# Redesigning a minibinder for a Lactiplantibacillus HNH protein

The target is an HNH endonuclease signature motif containing protein from Lactiplantibacillus.

Target sequence: MRMKVCRMSGCNELVSYEQENPFCAKHASCYKPRPYQHYNKWERKQLSKDYNHNYRDKEANAFYHSVAWRKLSRVAKERAYMTCECCGHTALGKGKLVVDHITPRRIDKRKQLDSNNLWVLCYSCHYWKGQLEQDIYEDGDENFISNLDVATQWNKESCREWILAHKH

Starting binder: MSDDYYDDDGEYLKGMLLPQRLSVRIAKRLGVSEGDDKKLRDIFRITYKFIEERFGDIYEEMTPKDISKELFNELVNKVRDFLRRQ

In silico complex, binder last:
Amino acid sequence: MRMKVCRMSGCNELVSYEQENPFCAKHASCYKPRPYQHYNKWERKQLSKDYNHNYRDKEANAFYHSVAWRKLSRVAKERAYMTCECCGHTALGKGKLVVDHITPRRIDKRKQLDSNNLWVLCYSCHYWKGQLEQDIYEDGDENFISNLDVATQWNKESCREWILAHKH
Amino acid sequence: MSDDYYDDDGEYLKGMLLPQRLSVRIAKRLGVSEGDDKKLRDIFRITYKFIEERFGDIYEEMTPKDISKELFNELVNKVRDFLRRQ
Repeated sequence: MRMKVCRMSGCNELVSYEQENPFCAKHASCYKPRPYQHYNKWERKQLSKDYNHNYRDKEANAFYHSVAWRKLSRVAKERAYMTCECCGHTALGKGKLVVDHITPRRIDKRKQLDSNNLWVLCYSCHYWKGQLEQDIYEDGDENFISNLDVATQWNKESCREWILAHKH
Repeated sequence: MSDDYYDDDGEYLKGMLLPQRLSVRIAKRLGVSEGDDKKLRDIFRITYKFIEERFGDIYEEMTPKDISKELFNELVNKVRDFLRRQ
């Protein structure tokens, strides 16, 4: 049986992957399902089957080579004083730190250039951020809306707490 | 040697910004180990503020060759003095 973490930020309880309510028994009352007619135009477009996997690869490559991303990435590292914002490891050398999205681009591209959605991580914390993402987000375009709802339950501090609890 | 032309996002033509480039040289000059997170952070913080105070936003387009030996030694001394007080 596939399990995932409760949607409540800071909660480590496990729920079944197939469970409609993404909250554990303690937080089950927080679930507020959205009828389809309340999706805005952008959400409806992302659910469309004409969303192309090949477009994603080309789009991601263009994003990471953009002038806007390169500037934000450099500013983020300077503001963090070349220090991992999760564990405090400082590395001055090239290629030692990663600027990562708190909410991943594949989950919500509207936040991809939002400085409040960026943080600086060492490779170890970045690895564990990836493990957290695997636990709380589902693969597949059909899960796009539910993943957006999950993203609202996580922030920099709750991600940090989860990572620090798990990297040992 | 090749650090001048690369950064972590793959930008071939720009490389690391000036405060980072100077901080690497200062850490090496002062013998600060890669594991000393507090000292390395202090080196970067002091270097960044020193450069930003003197050059403002134009530092983003500068390279180490734009920094005189005398100014670099002044920065090194500032960092060394701070670290000794800790």

All structures and changes in binding here are computed, not measured.

## Mutant 1

Problem: Binder K49 grazes target Y81, and binder Y59 hydrogen-bonds to target E78. Do K49L and Y59F make a better or a worse binder?

Solution: A far worse one, as predicted, with no reliable pose. Phenylalanine lacks the hydroxyl that bonds to E78, though either swap could be responsible.

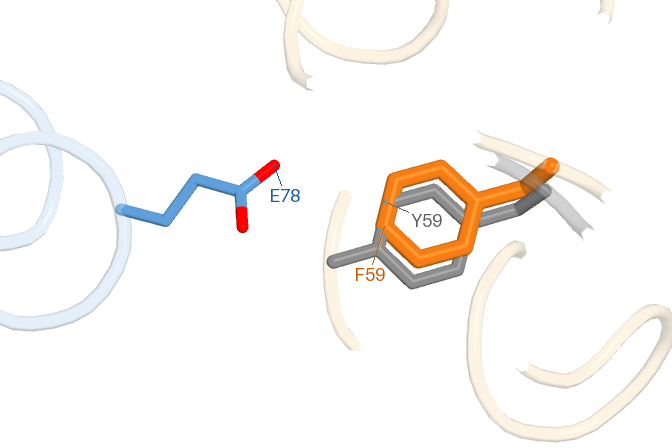
Y59F overlaid on the earlier pose near target E78, with the old side chain gray, the new one orange and the target blue. Each close-up shows one of several predicted models, with close polar atoms joined by dashes; a bond that most other predictions lack is treated as absent in the text.

## Mutant 2

Problem: Binder D8 has no steady target contact, and K49 brushes target Y81. Do D8Y and K49Y cost any binding?

Solution: Yes, much predicted binding is lost, and the pose becomes uncertain. Position 49 may disfavor large, uncharged side chains, but neither swap is tested alone.

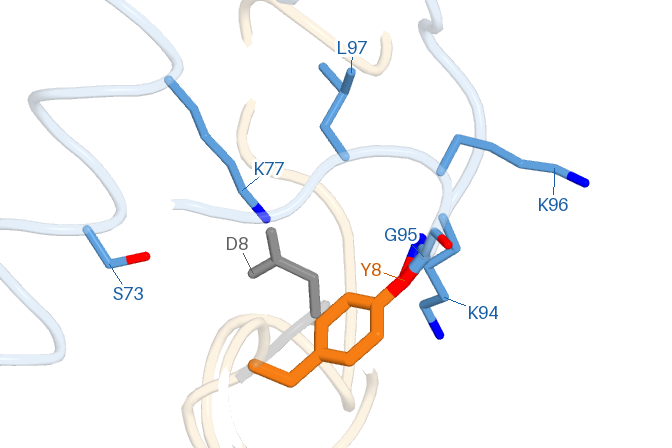
D8Y with target K77, K94 and K96.

## Mutant 3

Problem: In helix 3, binder L40 rests against target T90 and L92, and R41 against target Y81, T83 and T90. Would L40I with R41Q be a step backward?

Solution: Yes, predicted binding worsens sharply, leaving no dependable pose. Isoleucine branches nearer the backbone and glutamine is shorter, so either might spoil the fit around T90.

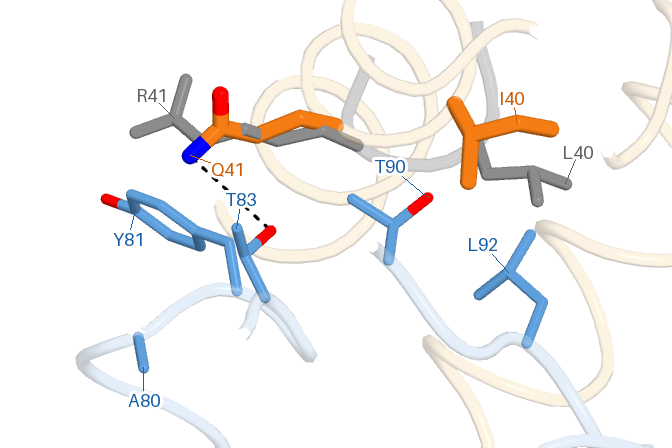
L40I and R41Q with target Y81, T83, T90 and L92.

## Mutant 4

Problem: Binder V24 touches target L92, and K49 skims target Y81. Do V24F and K49S leave binding increased, decreased or unchanged?

Solution: Decreased, in the prediction. F24 reaches target L92 and G93, while S49 loses touch. The pose shifts, binder Q20 bonds to the G93 backbone, and binder E60 trades its salt bridge from target K71 to R74. The bulky ring may displace the binder.

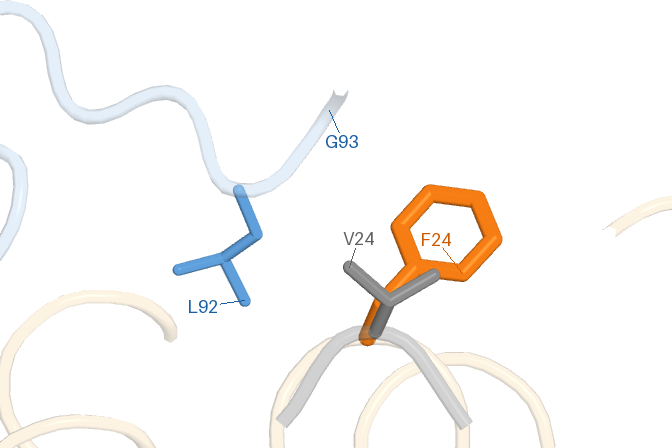
V24F with target L92 and G93.

## Mutant 5

Problem: Binder D7 makes no lasting contact, while D37 hydrogen-bonds to target H89 and T90. True or false: with D7E and D37A, the binder falls behind the starting design.

Solution: True, it is predicted to bind far less well and cannot be placed confidently. The likely cause is that alanine has no side-chain group for hydrogen bonding.

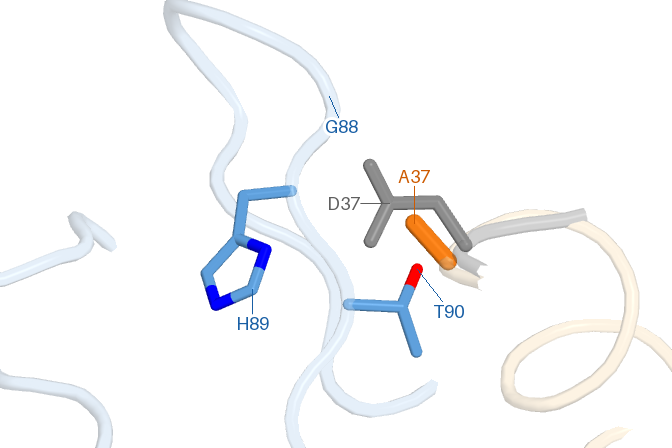
D37A overlaid on the earlier pose near target H89 and T90.

## Mutant 6

Problem: Binder D3 has no steady contact, and D37 bonds to target H89 and T90. Is the binder better or worse with D3E and D37N?

Solution: Neither; predicted binding stays comparable. N37 keeps the hydrogen bonds, suggesting that polarity matters more here than charge. Binder E60 loses its bridge to target K71 without evident cost.

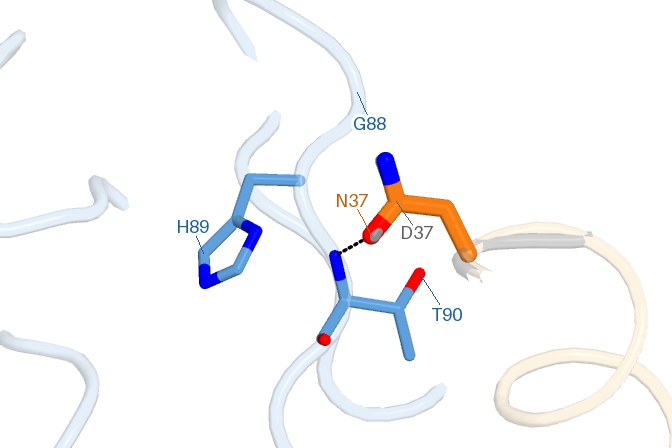
D37N with target H89 and T90.

## Mutant 7

Problem: Neither binder Y6 nor D8 consistently touches the target. Do Y6M and D8E cost anything?

Solution: No, predicted binding holds. The pose moves, but both new residues stay out of contact, which probably explains the tolerance.

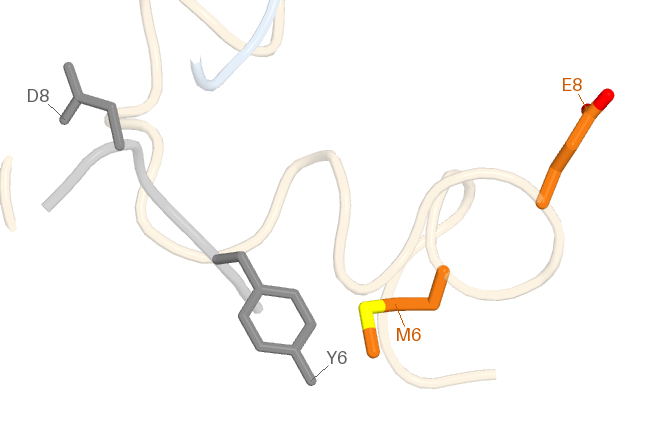
Y6M and D8E, with the old binder overlaid on the new pose and no target residue close enough to draw.

## Mutant 8

Problem: Binder D3 lies off the interface, while L40 sits against target T90 and L92. Would D3Q with L40M set the binder back?

Solution: Yes, predicted binding drops steeply and no trustworthy pose emerges. Both mutants that replace L40 fare badly, hinting that leucine's shape matters beyond its hydrophobicity, although each carries another swap.

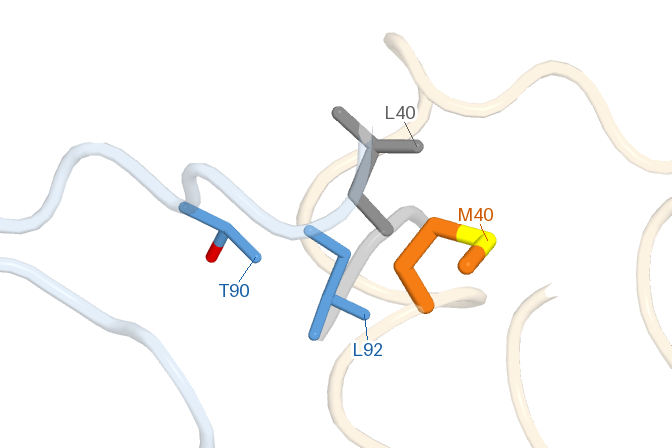
L40M with target T90 and L92.

## Mutant 9

Problem: Binder D3 makes no steady contact, and Y48 leans on target E78. Classify binding after D3P and Y48H as increased, decreased or unchanged.

Solution: Decreased, by prediction. H48 still touches E78, and the bridge from binder E60 to target K71 disappears. The smaller ring may cover less surface, or proline may disturb helix 1.

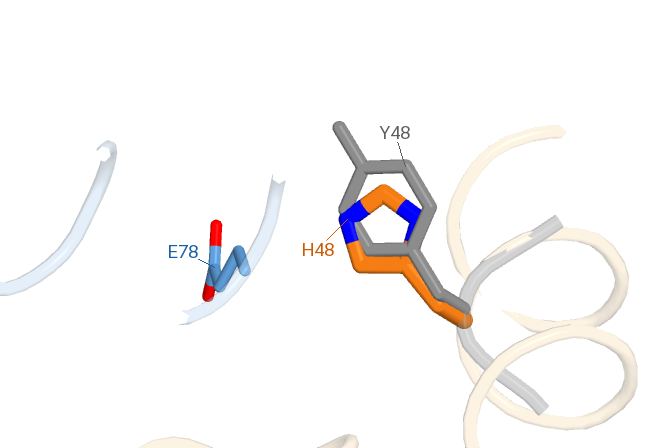
Y48H with target E78.

## Mutant 10

Problem: In helix 2, binder P19 grazes target E78 and S23 contacts target L92. True or false: P19G with S23I weakens binding.

Solution: True, the predicted loss is large and the placement unreliable. Glycine may loosen the helix, or isoleucine may crowd L92.

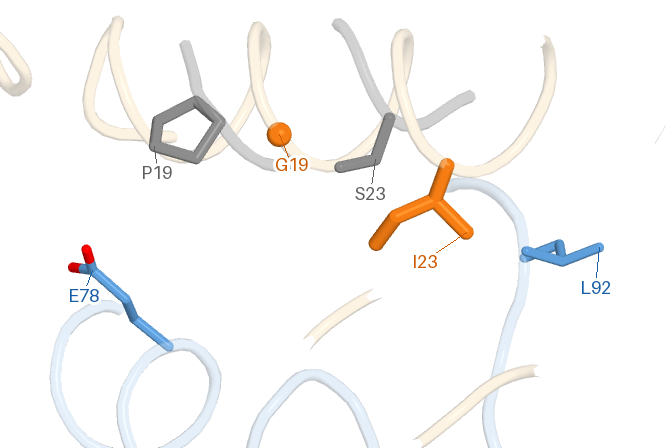
P19G and S23I with target E78 and L92.

## Mutant 11

Problem: Binder K49 only brushes target Y81, and E52 has no steady contact. Do K49E and E52R give a better or a worse binder?

Solution: A better one, as predicted, and both swaps carry forward in the best design so far. E49 hydrogen-bonds to Y81, plausibly accepting from its hydroxyl, while R52 stays out of contact. Binder Q20 bonds to the target G93 backbone, and binder E60 switches from target K71 to R74. Those shifts also occur in the weaker mutant 4, making E49 the likelier explanation, though it is not isolated.

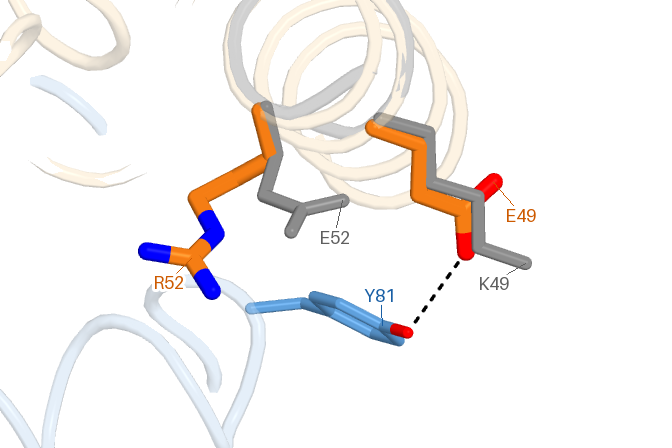
K49E and E52R with target Y81.

## Mutant 12

Problem: Binder V24 meets target L92, and R41 lies along target Y81, T83 and T90. Do V24I and R41K cost the best design so far any binding?

Solution: No, predicted binding holds, and mutant 11 stays in place. Both similar side chains keep their partners, though the pose shifts and binder Q20 loses its bond to target G93.

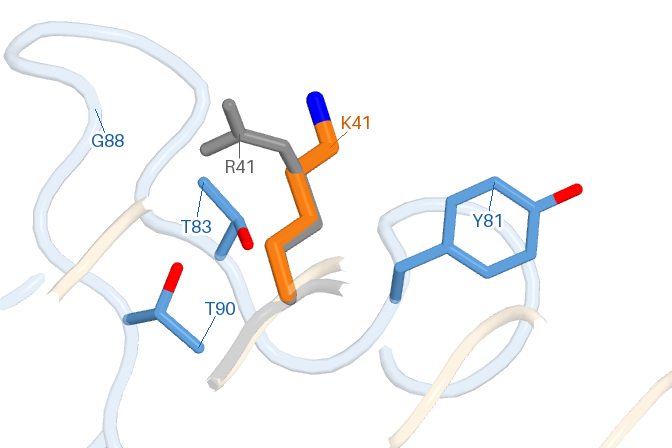
R41K with target Y81, T83 and T90.

## Mutant 13

Problem: Binder Y48 contacts target E78, and E49 hydrogen-bonds to target Y81. Would Y48H with E49F be a step backward?

Solution: Yes, a large one in predicted binding. H48 still meets E78, but F49 cannot make the hydrogen bond and loses contact. Binder Q20 and E60 also lose their links to target G93 and R74. Both swaps may contribute.

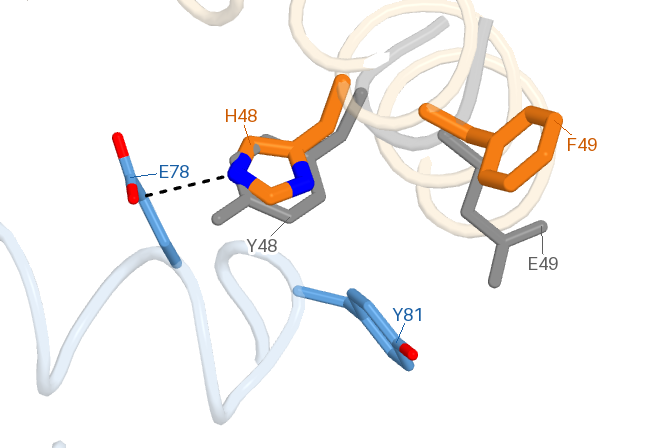
Y48H and E49F with target E78 and Y81.

## Mutant 14

Problem: Binder V24 touches target L92, and R41 spans target Y81, T83 and T90. Is binding increased, decreased or unchanged by V24S and R41N?

Solution: Greatly decreased in the prediction, with no credible pose. Serine may be too small and polar to cover L92, though the swaps cannot be separated here.

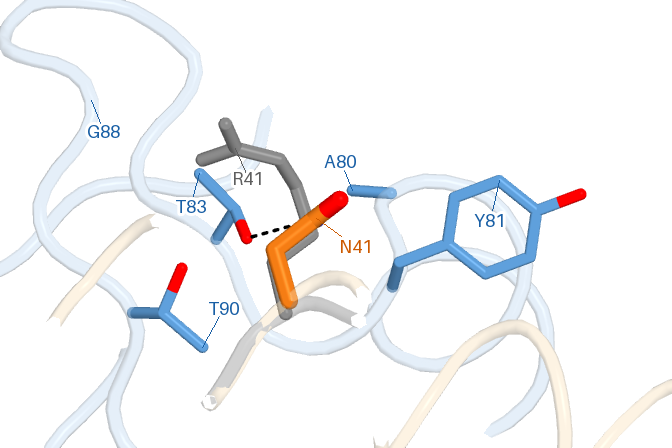
R41N with target Y81, T83 and T90.

## Mutant 15

Problem: Binder loop residue L17 rests against target R74, and R41 against target Y81, T83 and T90. True or false: with L17S and R41K, binding falls below that of the best design so far.

Solution: False; it is predicted to bind better, and both swaps are kept. S17 hydrogen-bonds to target E78, while K41 retains arginine's partners. In the shifted pose, binder Y48 reaches target Y81 and binder Q20 releases target G93. Since R41K brings no gain in mutant 12, serine's hydroxyl is the likelier contributor.

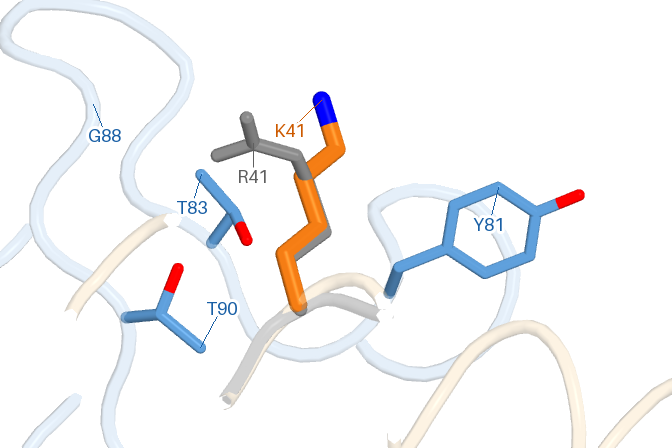
R41K with target Y81, T83 and T90.

## Mutant 16

Problem: Binder L13 has no steady contact, while K41 touches target Y81, T83 and T90. Do L13H and K41N make the binder better or worse?

Solution: Neither; it is predicted to match mutant 15, which is retained. H13 stays out of contact. N41 gives up Y81 but keeps T90 and hydrogen-bonds to T83, perhaps an even trade. This points toward V24S as the trouble in mutant 14, although the backgrounds differ.

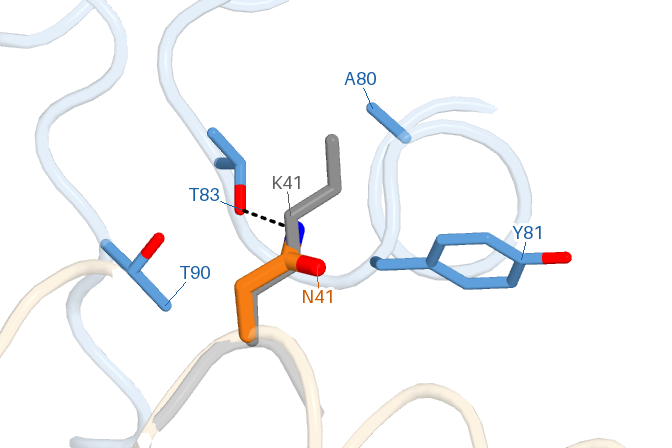
K41N with target Y81, T83 and T90.

## Mutant 17

Problem: Binder F44 nestles among target E78, Y81, M82 and L92, and E60 forms a salt bridge with target R74. Do F44Q and E60Y cost any binding?

Solution: Yes, a great deal of predicted binding. Q44 bonds to the backbones of target Y81 and A91 but leaves E78 and L92, while Y60 only skims the target. The pose shifts, and binder Q20, D37 and E49 lose hydrogen bonds. The new polar contacts apparently cannot replace the ring and salt bridge.

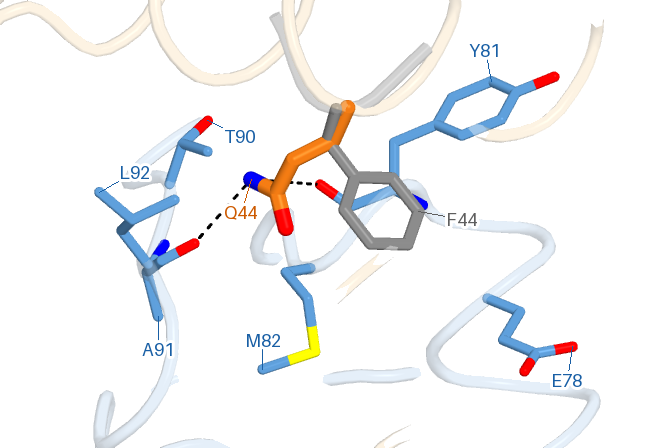
F44Q with target E78, Y81, M82, A91 and L92.

## Mutant 18

Problem: Binder Y12 makes no steady contact, and F44 sits among target E78, Y81, M82 and L92. Would Y12N with F44I be a step backward?

Solution: Yes, predicted binding worsens greatly. N12 just brushes target K94, and I44 keeps only Y81 and L92. The pose moves, loosening the hold of binder S17 and Y59 on E78. Isoleucine probably fills this patch less well than a ring.

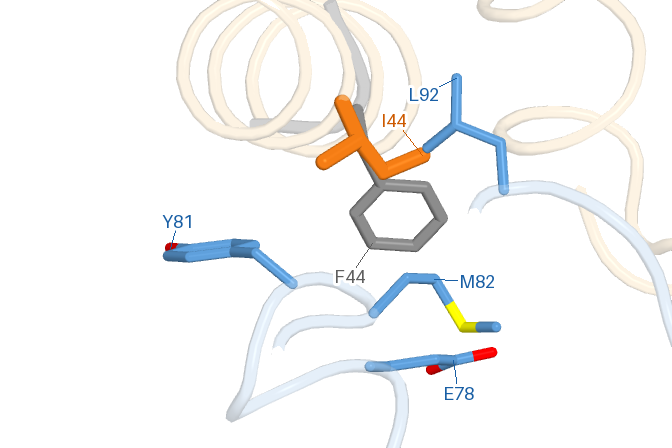
F44I with target E78, Y81, M82 and L92.

## What the target wants

The best design overall is mutant 15, carrying L17S, R41K, K49E and E52R, and it is predicted to bind better than the start.

Final binder: MSDDYYDDDGEYLKGMSLPQRLSVRIAKRLGVSEGDDKKLKDIFRITYEFIRERFGDIYEEMTPKDISKELFNELVNKVRDFLRRQ

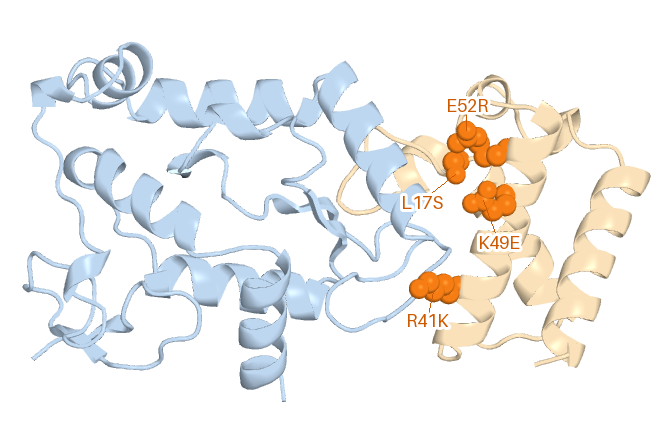
The final complex, with the target pale blue, the binder pale orange and the changed side chains as orange spheres.

Because the swaps come in pairs, lessons about single positions are inferences. The predictions favor a well-fitted hydrophobic center on the binder: aromatic F44 against target Y81, M82 and L92, leucine at 40, and valine or isoleucine at 24.

Around it, they favor polar partners. Binder S17 and Y59 bond to target E78, E49 to target Y81, and Q20 to the target L92 backbone. Binder Y48 covers target E78 and Y81, and E60 pairs with target R74. Position 37 takes aspartate or asparagine beside target H89 and T90, while 41 accepts arginine, lysine or, in the final design, asparagine.

The predictions argue against replacing L40 or F44, shrinking Y48, putting a ring or serine at 24, placing hydrophobic residues at 49, or stripping the hydrogen-bonding groups from 37 and 59.